# Swapping residues in an antibody against phosphoenolpyruvate–glycerone phosphotransferase

The target is phosphoenolpyruvate–glycerone phosphotransferase from Bacillota.

Target sequence: MSTGILIVSHSEKLAQGLVELVSEMGNENVIIREAGGTSDGRLGTDAVRIQEALESSDFENCKSILIYCDLGSSIISSEMAIEMIDDDDLTEKIHLVDCPLVEGAFTGVVQASVTDDVDEIINVSKQARDMHKGDDA

Starting antibody Fv, numbered sequentially along each chain: VH: EVQLVESGGGLVQPGGSLRLSCAASGFIFSLYSMHWVRQAPGKGLEWVAAIYTSDGDTYYADSVKGRFTISADTSKNTAYLQMNSLRAEDTAVYYCSRDESEILLDVWGQGTLVTVSS VL: DIQMTQSPSSLSASVGDRVTITCRASQDKVKVVAWYQQKPGKAPKLLIYSNKKLQSGVPSRFSGSRSGTDFTLTISSLQPEDFATYYCQQKVNYIITFGQGTKVEIK

Here is the predicted structure of the unmutated complex.
Amino acid sequence: MSTGILIVSHSEKLAQGLVELVSEMGNENVIIREAGGTSDGRLGTDAVRIQEALESSDFENCKSILIYCDLGSSIISSEMAIEMIDDDDLTEKIHLVDCPLVEGAFTGVVQASVTDDVDEIINVSKQARDMHKGDDA
Amino acid sequence: EVQLVESGGGLVQPGGSLRLSCAASGFIFSLYSMHWVRQAPGKGLEWVAAIYTSDGDTYYADSVKGRFTISADTSKNTAYLQMNSLRAEDTAVYYCSRDESEILLDVWGQGTLVTVSS
Amino acid sequence: DIQMTQSPSSLSASVGDRVTITCRASQDKVKVVAWYQQKPGKAPKLLIYSNKKLQSGVPSRFSGSRSGTDFTLTISSLQPEDFATYYCQQKVNYIITFGQGTKVEIK
Repeated sequence: MSTGILIVSHSEKLAQGLVELVSEMGNENVIIREAGGTSDGRLGTDAVRIQEALESSDFENCKSILIYCDLGSSIISSEMAIEMIDDDDLTEKIHLVDCPLVEGAFTGVVQASVTDDVDEIINVSKQARDMHKGDDA
Repeated sequence: EVQLVESGGGLVQPGGSLRLSCAASGFIFSLYSMHWVRQAPGKGLEWVAAIYTSDGDTYYADSVKGRFTISADTSKNTAYLQMNSLRAEDTAVYYCSRDESEILLDVWGQGTLVTVSS
Repeated sequence: DIQMTQSPSSLSASVGDRVTITCRASQDKVKVVAWYQQKPGKAPKLLIYSNKKLQSGVPSRFSGSRSGTDFTLTISSLQPEDFATYYCQQKVNYIITFGQGTKVEIK
């Protein structure tokens, strides 16, 4: 069973760059897409763009779809997109992961490559909150 | 603290003009759309206009289109509503508000009263 | 073109009552609404966004739901501070529309 990964950011370019980065760690069991920026190509978040990505045929056969966000409005727009989806079978598969964007998505993709247990994947991504980046005084 | 403070309201004759200001503080102005919402005495809320500060796109209610202009100065963290050709039915308290996520107006100013009367 | 029709326009209730306010969208493309509370002389205050999510600091007696084009705000046990006017709000294609408001008064 495939796992869907959706990267949501205020910046389309940032989201695309992260998709590029984490795709090296994925395999055929992990479907990775982005919904960064607005549909008009400006900085911001766009619940309709996120909704359209979640409803796309790319995620049609995924057991679970995990959303990774950068800033507060990405989270709110993702929540709104889920609420706008009328398909209950789809919304039951969608999980908004509470973690840092880059580290959480990276560890999530690695875990999703070896399991389809959504709770294991989410747990690994959440542990990214504890990652240290050197010795900071 | 996140704050929005409106100013520029007052008494004006029909056909006149006023410019309202909304001074913003405590947040990154360029990440939000700014909105004007008005409320006539004893009446409900009516959305008036929005500006997306990131690209300057603007949107208007049909009742004010062609007469009102919303603008923003990101260097001053201030949104403006230029109101021209004012009518008695434009009499209202004018609130400014912000929206980060395209559906919710989470912070509102205290409002400024505009009275259009001869 | 989108209209939000709120009902009732006013109601009288006692402390402790369960209160239900409905907002009906004129088109099914309205999928989410926000709810606002306004007390006399004050600016509106956001209560609920995305149909059912409580804004920070809002008591759990407030809840929201959707059924098709009907959006509902419920106060499970009305408190003295809840006597106010309530508005629903939608946004489609960058245009915001409010319902006409529901005034909740003490009986």

Nothing here is tested at the bench: all structures and effects on binding are computed predictions.

## Round 1: light-chain S50M

Light-chain S50M, in CDR-L2, is predicted to be neutral. The starting design has no reliable placement on the target, whereas the variant lays its methionine against target I76, E79 and M80. These contacts bring no clear gain, so the starting design remains the baseline.

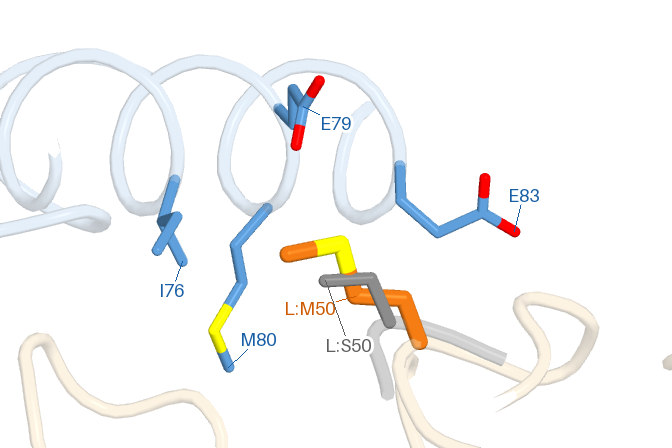
Light-chain S50M beside target I76, E79, M80 and E83, with the old side chain gray, the new one orange and target residues blue. The close-ups each come from a single predicted structure, whose polar contacts are dashed; a bond that most other predictions lack is treated as absent in the text.

## Round 2: heavy-chain Y52G

Heavy-chain Y52G, in CDR-H2, scores below the baseline and is dropped. Neither version docks convincingly, so contacts cannot explain the result. Glycine may make the loop too flexible.

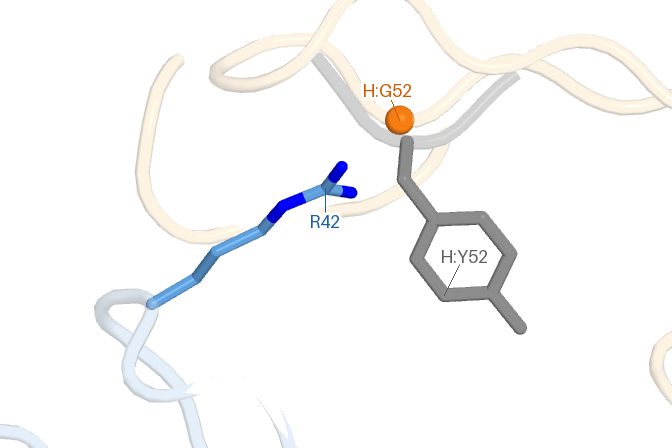
Heavy-chain Y52G with target R42.

## Round 3: heavy-chain D55Y and light-chain K53M

With heavy-chain D55Y and light-chain K53M, predicted affinity increases, and the pair enters the baseline. The previously uncertain placement now settles: Y55 in CDR-H2 rests against target R42, while M53 in CDR-L2 only grazes target E79. An aromatic ring is a good partner for arginine, but the swaps' contributions cannot be separated.

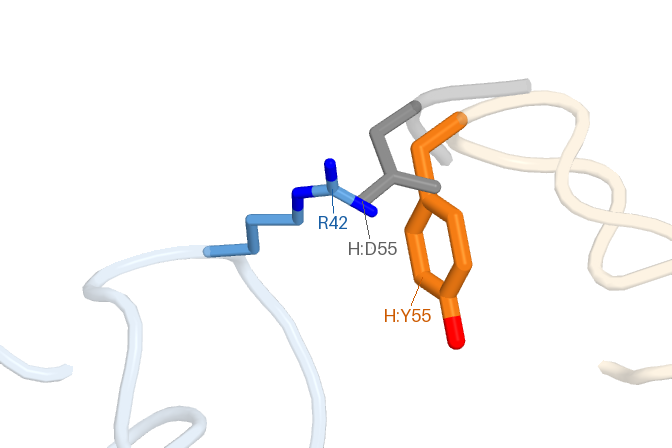
Heavy-chain D55Y with target R42.

## Round 4: light-chain N51Y

Light-chain N51Y is predicted to be strongly deleterious and is discarded. The CDR-L2 asparagine sits against target E83 and hydrogen-bonds to it; with tyrosine, the antibody has no dependable binding mode. A compact amide probably meets this carboxylate at a distance that a bulky ring cannot match.

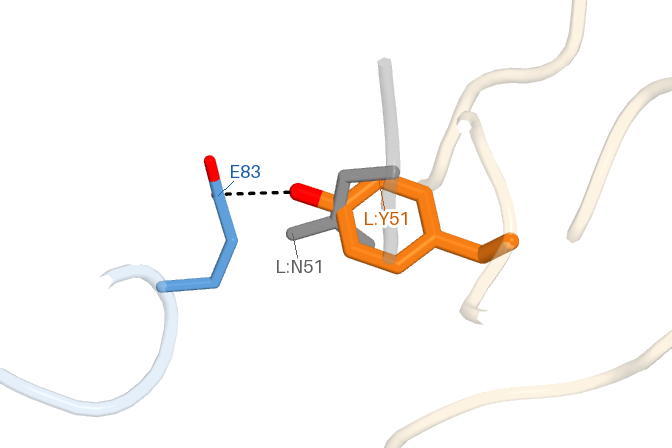
Light-chain N51Y with target E83.

## Round 5: heavy-chain L104V and light-chain V32T

Together, heavy-chain L104V and light-chain V32T score far below the baseline, which stands. L104 in CDR-H3 touches target I76, and V32 in CDR-L1 touches target M80 and E83. The variant cannot be placed with confidence. Shortening one side chain and making the other polar may weaken hydrophobic contact with the target helix, though either swap could be responsible.

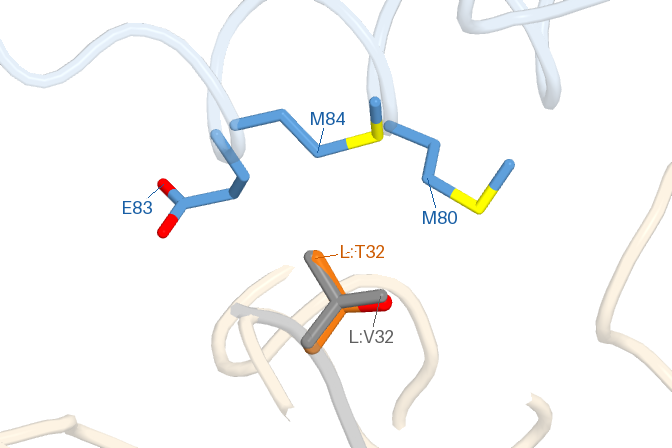
Light-chain V32T with target M80, E83 and M84.

## Round 6: light-chain Y49R and I95P

The combination of light-chain Y49R and I95P outperforms the baseline in silico and is kept. Framework Y49 leans on target I76 and hydrogen-bonds to target E79; arginine instead forms a salt bridge with E79. Position 95, in CDR-L3, makes no consistent target contact before or after.

The heavy chain also adjusts. Its S101 gains a hydrogen bond to target T45, its I103 leaves target M80, and its E102 trades the like-charged target D46 for I76 and S77. Better charge matching is a plausible explanation, although proline could help by shaping its loop.

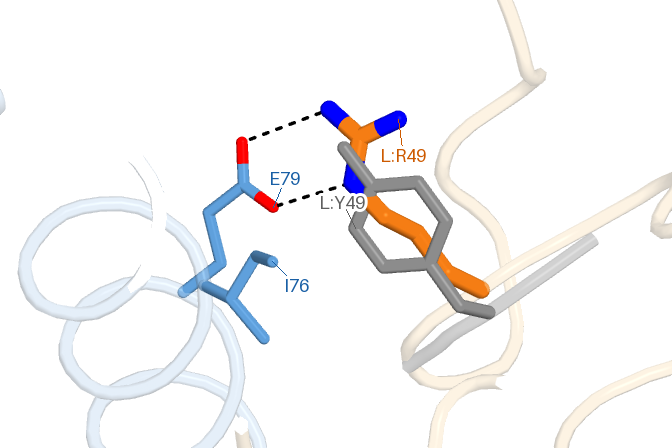
Light-chain Y49R with target I76 and E79.

## Round 7: heavy-chain S101A

Heavy-chain S101A, in CDR-H3, is predicted to be beneficial and joins the baseline. Alanine gives up serine's hydrogen bonds to target T45 and S77 but keeps its contact with S73 and I76. Light-chain S50 also comes up against target E79. Burying a hydroxyl means stripping away its water, and those hydrogen bonds may not repay that cost.

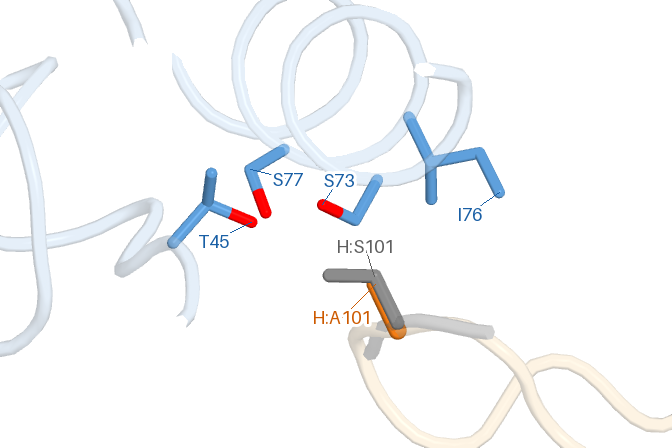
Heavy-chain S101A with target T45, S73, I76 and S77.

## Round 8: light-chain K31Q and V32A

Predicted affinity decreases sharply with light-chain K31Q and V32A, so neither is retained. In CDR-L1, glutamine preserves lysine's contact with target M84 but loses the salt bridge to D86. Alanine reaches target M80 but no longer E83. Light-chain N51 also loses its hydrogen bond to E83, and light-chain S50 shifts from target E79 to M80. Lost charge and lost bulk could both matter.

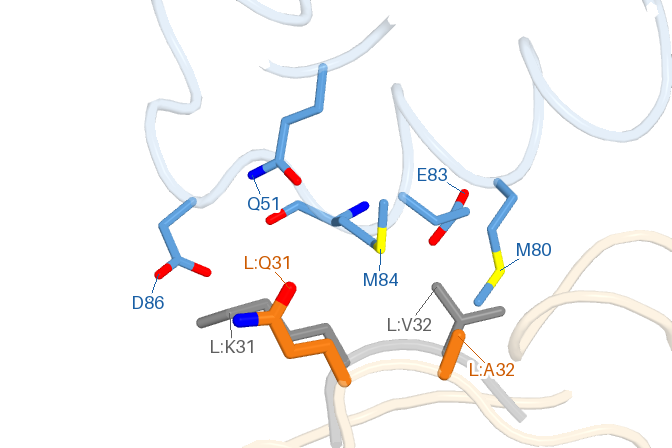
Light-chain K31Q and V32A with target Q51, M80, E83, M84 and D86.

## Round 9: light-chain V32M and S50N

Light-chain V32M with S50N underperforms badly in silico, leaving the baseline unchanged. Methionine adds target M84 to valine's M80 and E83, while asparagine touches target M80 in place of serine's E79. Meanwhile, light-chain K31 loses target M84, heavy-chain E102 loses its packing against A47, and heavy-chain L104 leaves I76. The larger side chains may gain local contact by displacing their neighbors.

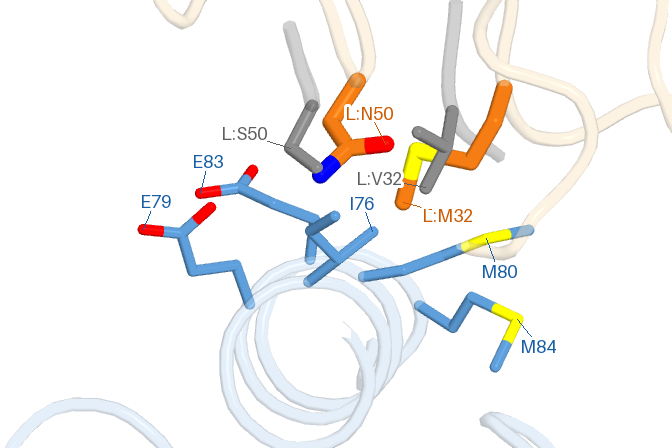
Light-chain V32M and S50N with target I76, E79, M80, E83 and M84.

## Round 10: heavy-chain A101V

Heavy-chain A101V scores below the baseline and is set aside. Valine touches target S73 and I76 just as alanine does, but adjacent heavy-chain E100 loses its contact with target G72 and its hydrogen bond to the S73 backbone. The branched side chain seems too large to leave the loop seated as before.

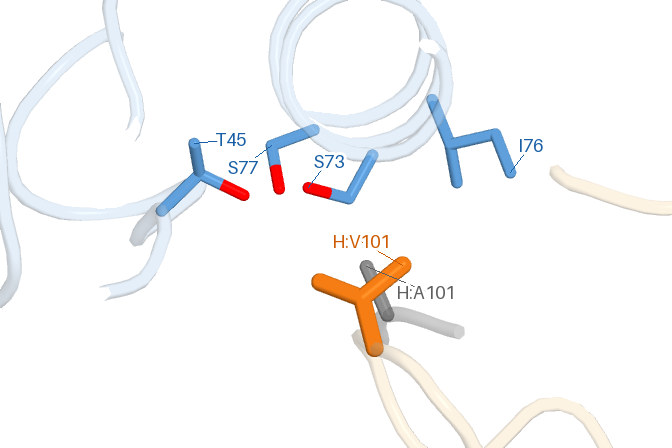
Heavy-chain A101V with target T45, S73, I76 and S77.

## Round 11: heavy-chain Y52D and light-chain M53L

Pairing heavy-chain Y52D with light-chain M53L increases predicted affinity, and both carry forward. Heavy-chain position 52 has no stable target contact in either form. Leucine lies against target E79 as methionine does, while light-chain S50 loses its close contact there. The contacts do not explain this gain.

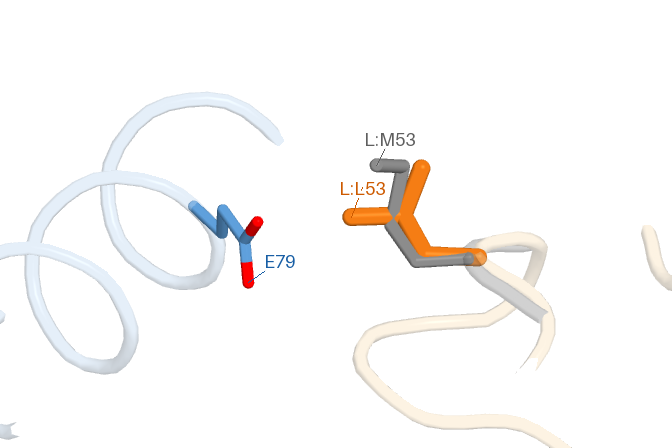
Light-chain M53L with target E79.

## Round 12: heavy-chain L104F and light-chain S50Y

Heavy-chain L104F plus light-chain S50Y is predicted to be highly deleterious, and the baseline holds. Before the swaps, L104 contacts target I76, and S50 merely brushes target E79, M80 and E83. Afterward, no credible docked arrangement emerges. The added rings may overcrowd the face of this helix, though neither is tested alone.

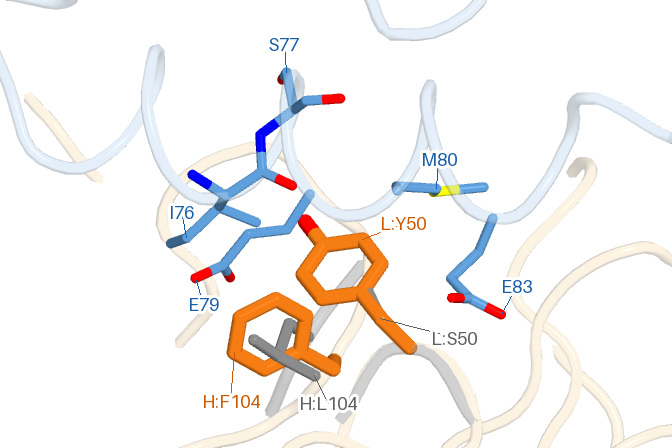
Light-chain S50Y and heavy-chain L104F, laid onto the earlier design's pose, with target I76, S77, E79, M80 and E83.

## Round 13: heavy-chain E100Q and light-chain V32L

The variant with heavy-chain E100Q and light-chain V32L underperforms in silico and is not kept. Glutamine touches target I76, abandoning glutamate's contacts with G72 and S73, including the backbone hydrogen bond. Light-chain R49 gains contact with I76 as heavy-chain E102 loses it.

Like methionine earlier, leucine at light-chain 32 reaches target M84 while light-chain K31 loses it. The recurrence suggests that a longer residue here competes with its neighbor.

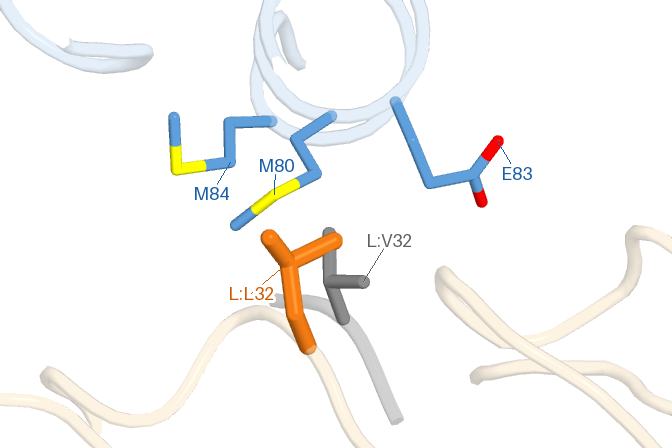
Light-chain V32L with target M80, E83 and M84.

## Round 14: heavy-chain E102T and light-chain R49H

Heavy-chain E102T and light-chain R49H together score far below the baseline and are rejected. E102 hydrogen-bonds to target S77 and the A47 backbone, and nestles among A47, I76, S77 and M80. The shorter threonine touches only target S73 and I76. Histidine still meets target E79 but, being mostly uncharged, forms no salt bridge. Light-chain V32 and S50 pick up target M84 and M80 respectively, which apparently does not offset the lost polar interactions.

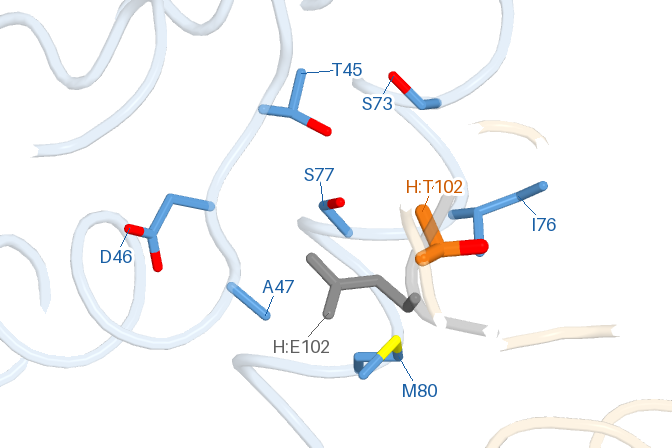
Heavy-chain E102T with target T45, D46, A47, S73, I76, S77 and M80.

## Round 15: heavy-chain D57P and E100T

Under heavy-chain D57P and E100T, predicted affinity decreases steeply, so the baseline stays. Proline in CDR-H2 removes aspartate's salt bridge to target R42. Threonine only skims target S73 and I76, lacking glutamate's hydrogen bond to the S73 backbone. Heavy-chain Y55 also loses its hydrogen bond to the target L43 backbone, and heavy-chain E102 leaves target I76. Both loops appear to loosen, so the cost may be shared.

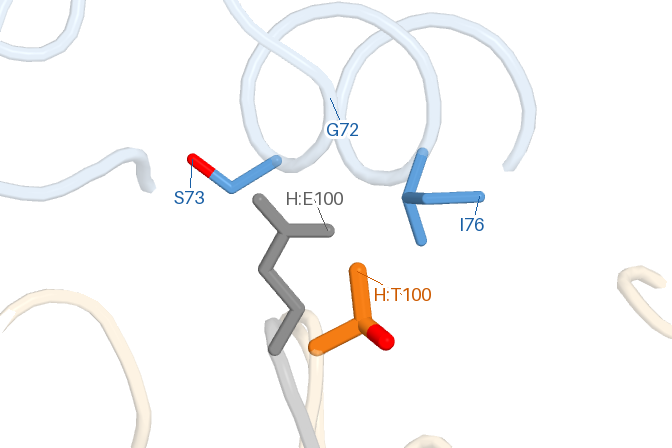
Heavy-chain E100T with target G72, S73 and I76.

## Round 16: heavy-chain A101Y

Heavy-chain A101Y underperforms by a wide margin in silico and is dropped. Tyrosine keeps target S73 but exchanges I76 for G44, and heavy-chain E102 no longer rests against target A47. Taken with serine and valine, this suggests a tight site best filled by a very small, nonpolar side chain.

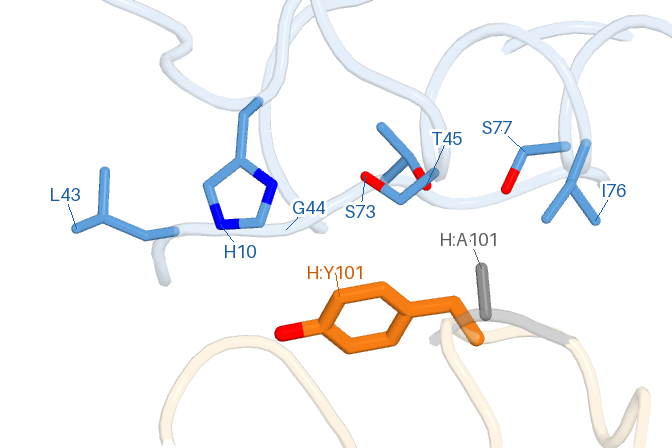
Heavy-chain A101Y with target H10, L43, G44, T45, S73, I76 and S77.

## The final design

The best design is the baseline from round 11. It carries heavy-chain Y52D, D55Y and S101A, and light-chain Y49R, K53L and I95P. It scores far above the start and has a confidently predicted interface.

Final sequence: VH: EVQLVESGGGLVQPGGSLRLSCAASGFIFSLYSMHWVRQAPGKGLEWVAAIDTSYGDTYYADSVKGRFTISADTSKNTAYLQMNSLRAEDTAVYYCSRDEAEILLDVWGQGTLVTVSS VL: DIQMTQSPSSLSASVGDRVTITCRASQDKVKVVAWYQQKPGKAPKLLIRSNKLLQSGVPSRFSGSRSGTDFTLTISSLQPEDFATYYCQQKVNYPITFGQGTKVEIK

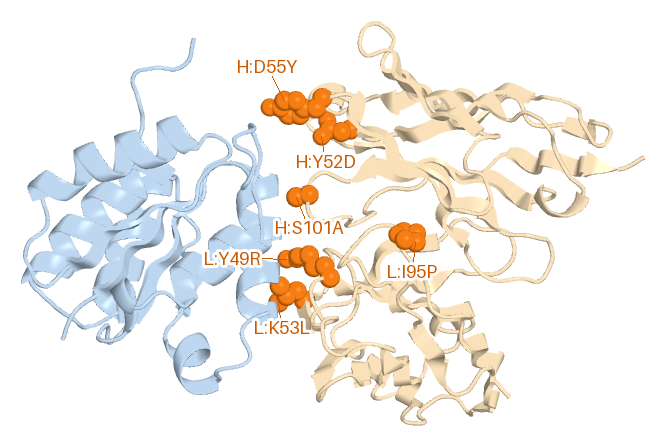
The final complex, with the target pale blue, the antibody pale orange and side chains that differ from the start as orange spheres.

## What the target wants

The predictions favor positive charge along the target's acidic stretch. Light-chain R49 pairs with E79, light-chain K52 with E83, and light-chain K31 and R66 with D86. Light-chain N51 adds a compact hydrogen-bonding partner for E83. The target's R42 takes the opposite charge from heavy-chain D57, alongside the ring of heavy-chain Y55.

In CDR-H3, the models prefer alanine at heavy-chain 101, the clearest single-swap lesson. It sits between heavy-chain E100 and E102, whose long side chains hydrogen-bond to target S77 and the backbones of S73 and A47. Moderate hydrophobic bulk appears to suit the helix: heavy-chain L104 against target I76 and light-chain V32 against M80, which light-chain K91 also touches.

The predictions argue against enlarging heavy-chain 101, placing tyrosine at light-chain 51 or placing glycine at heavy-chain 52. More tentatively, since the evidence comes from paired swaps, avoid removing the salt bridges or replacing heavy-chain E100, E102 and L104 or light-chain V32.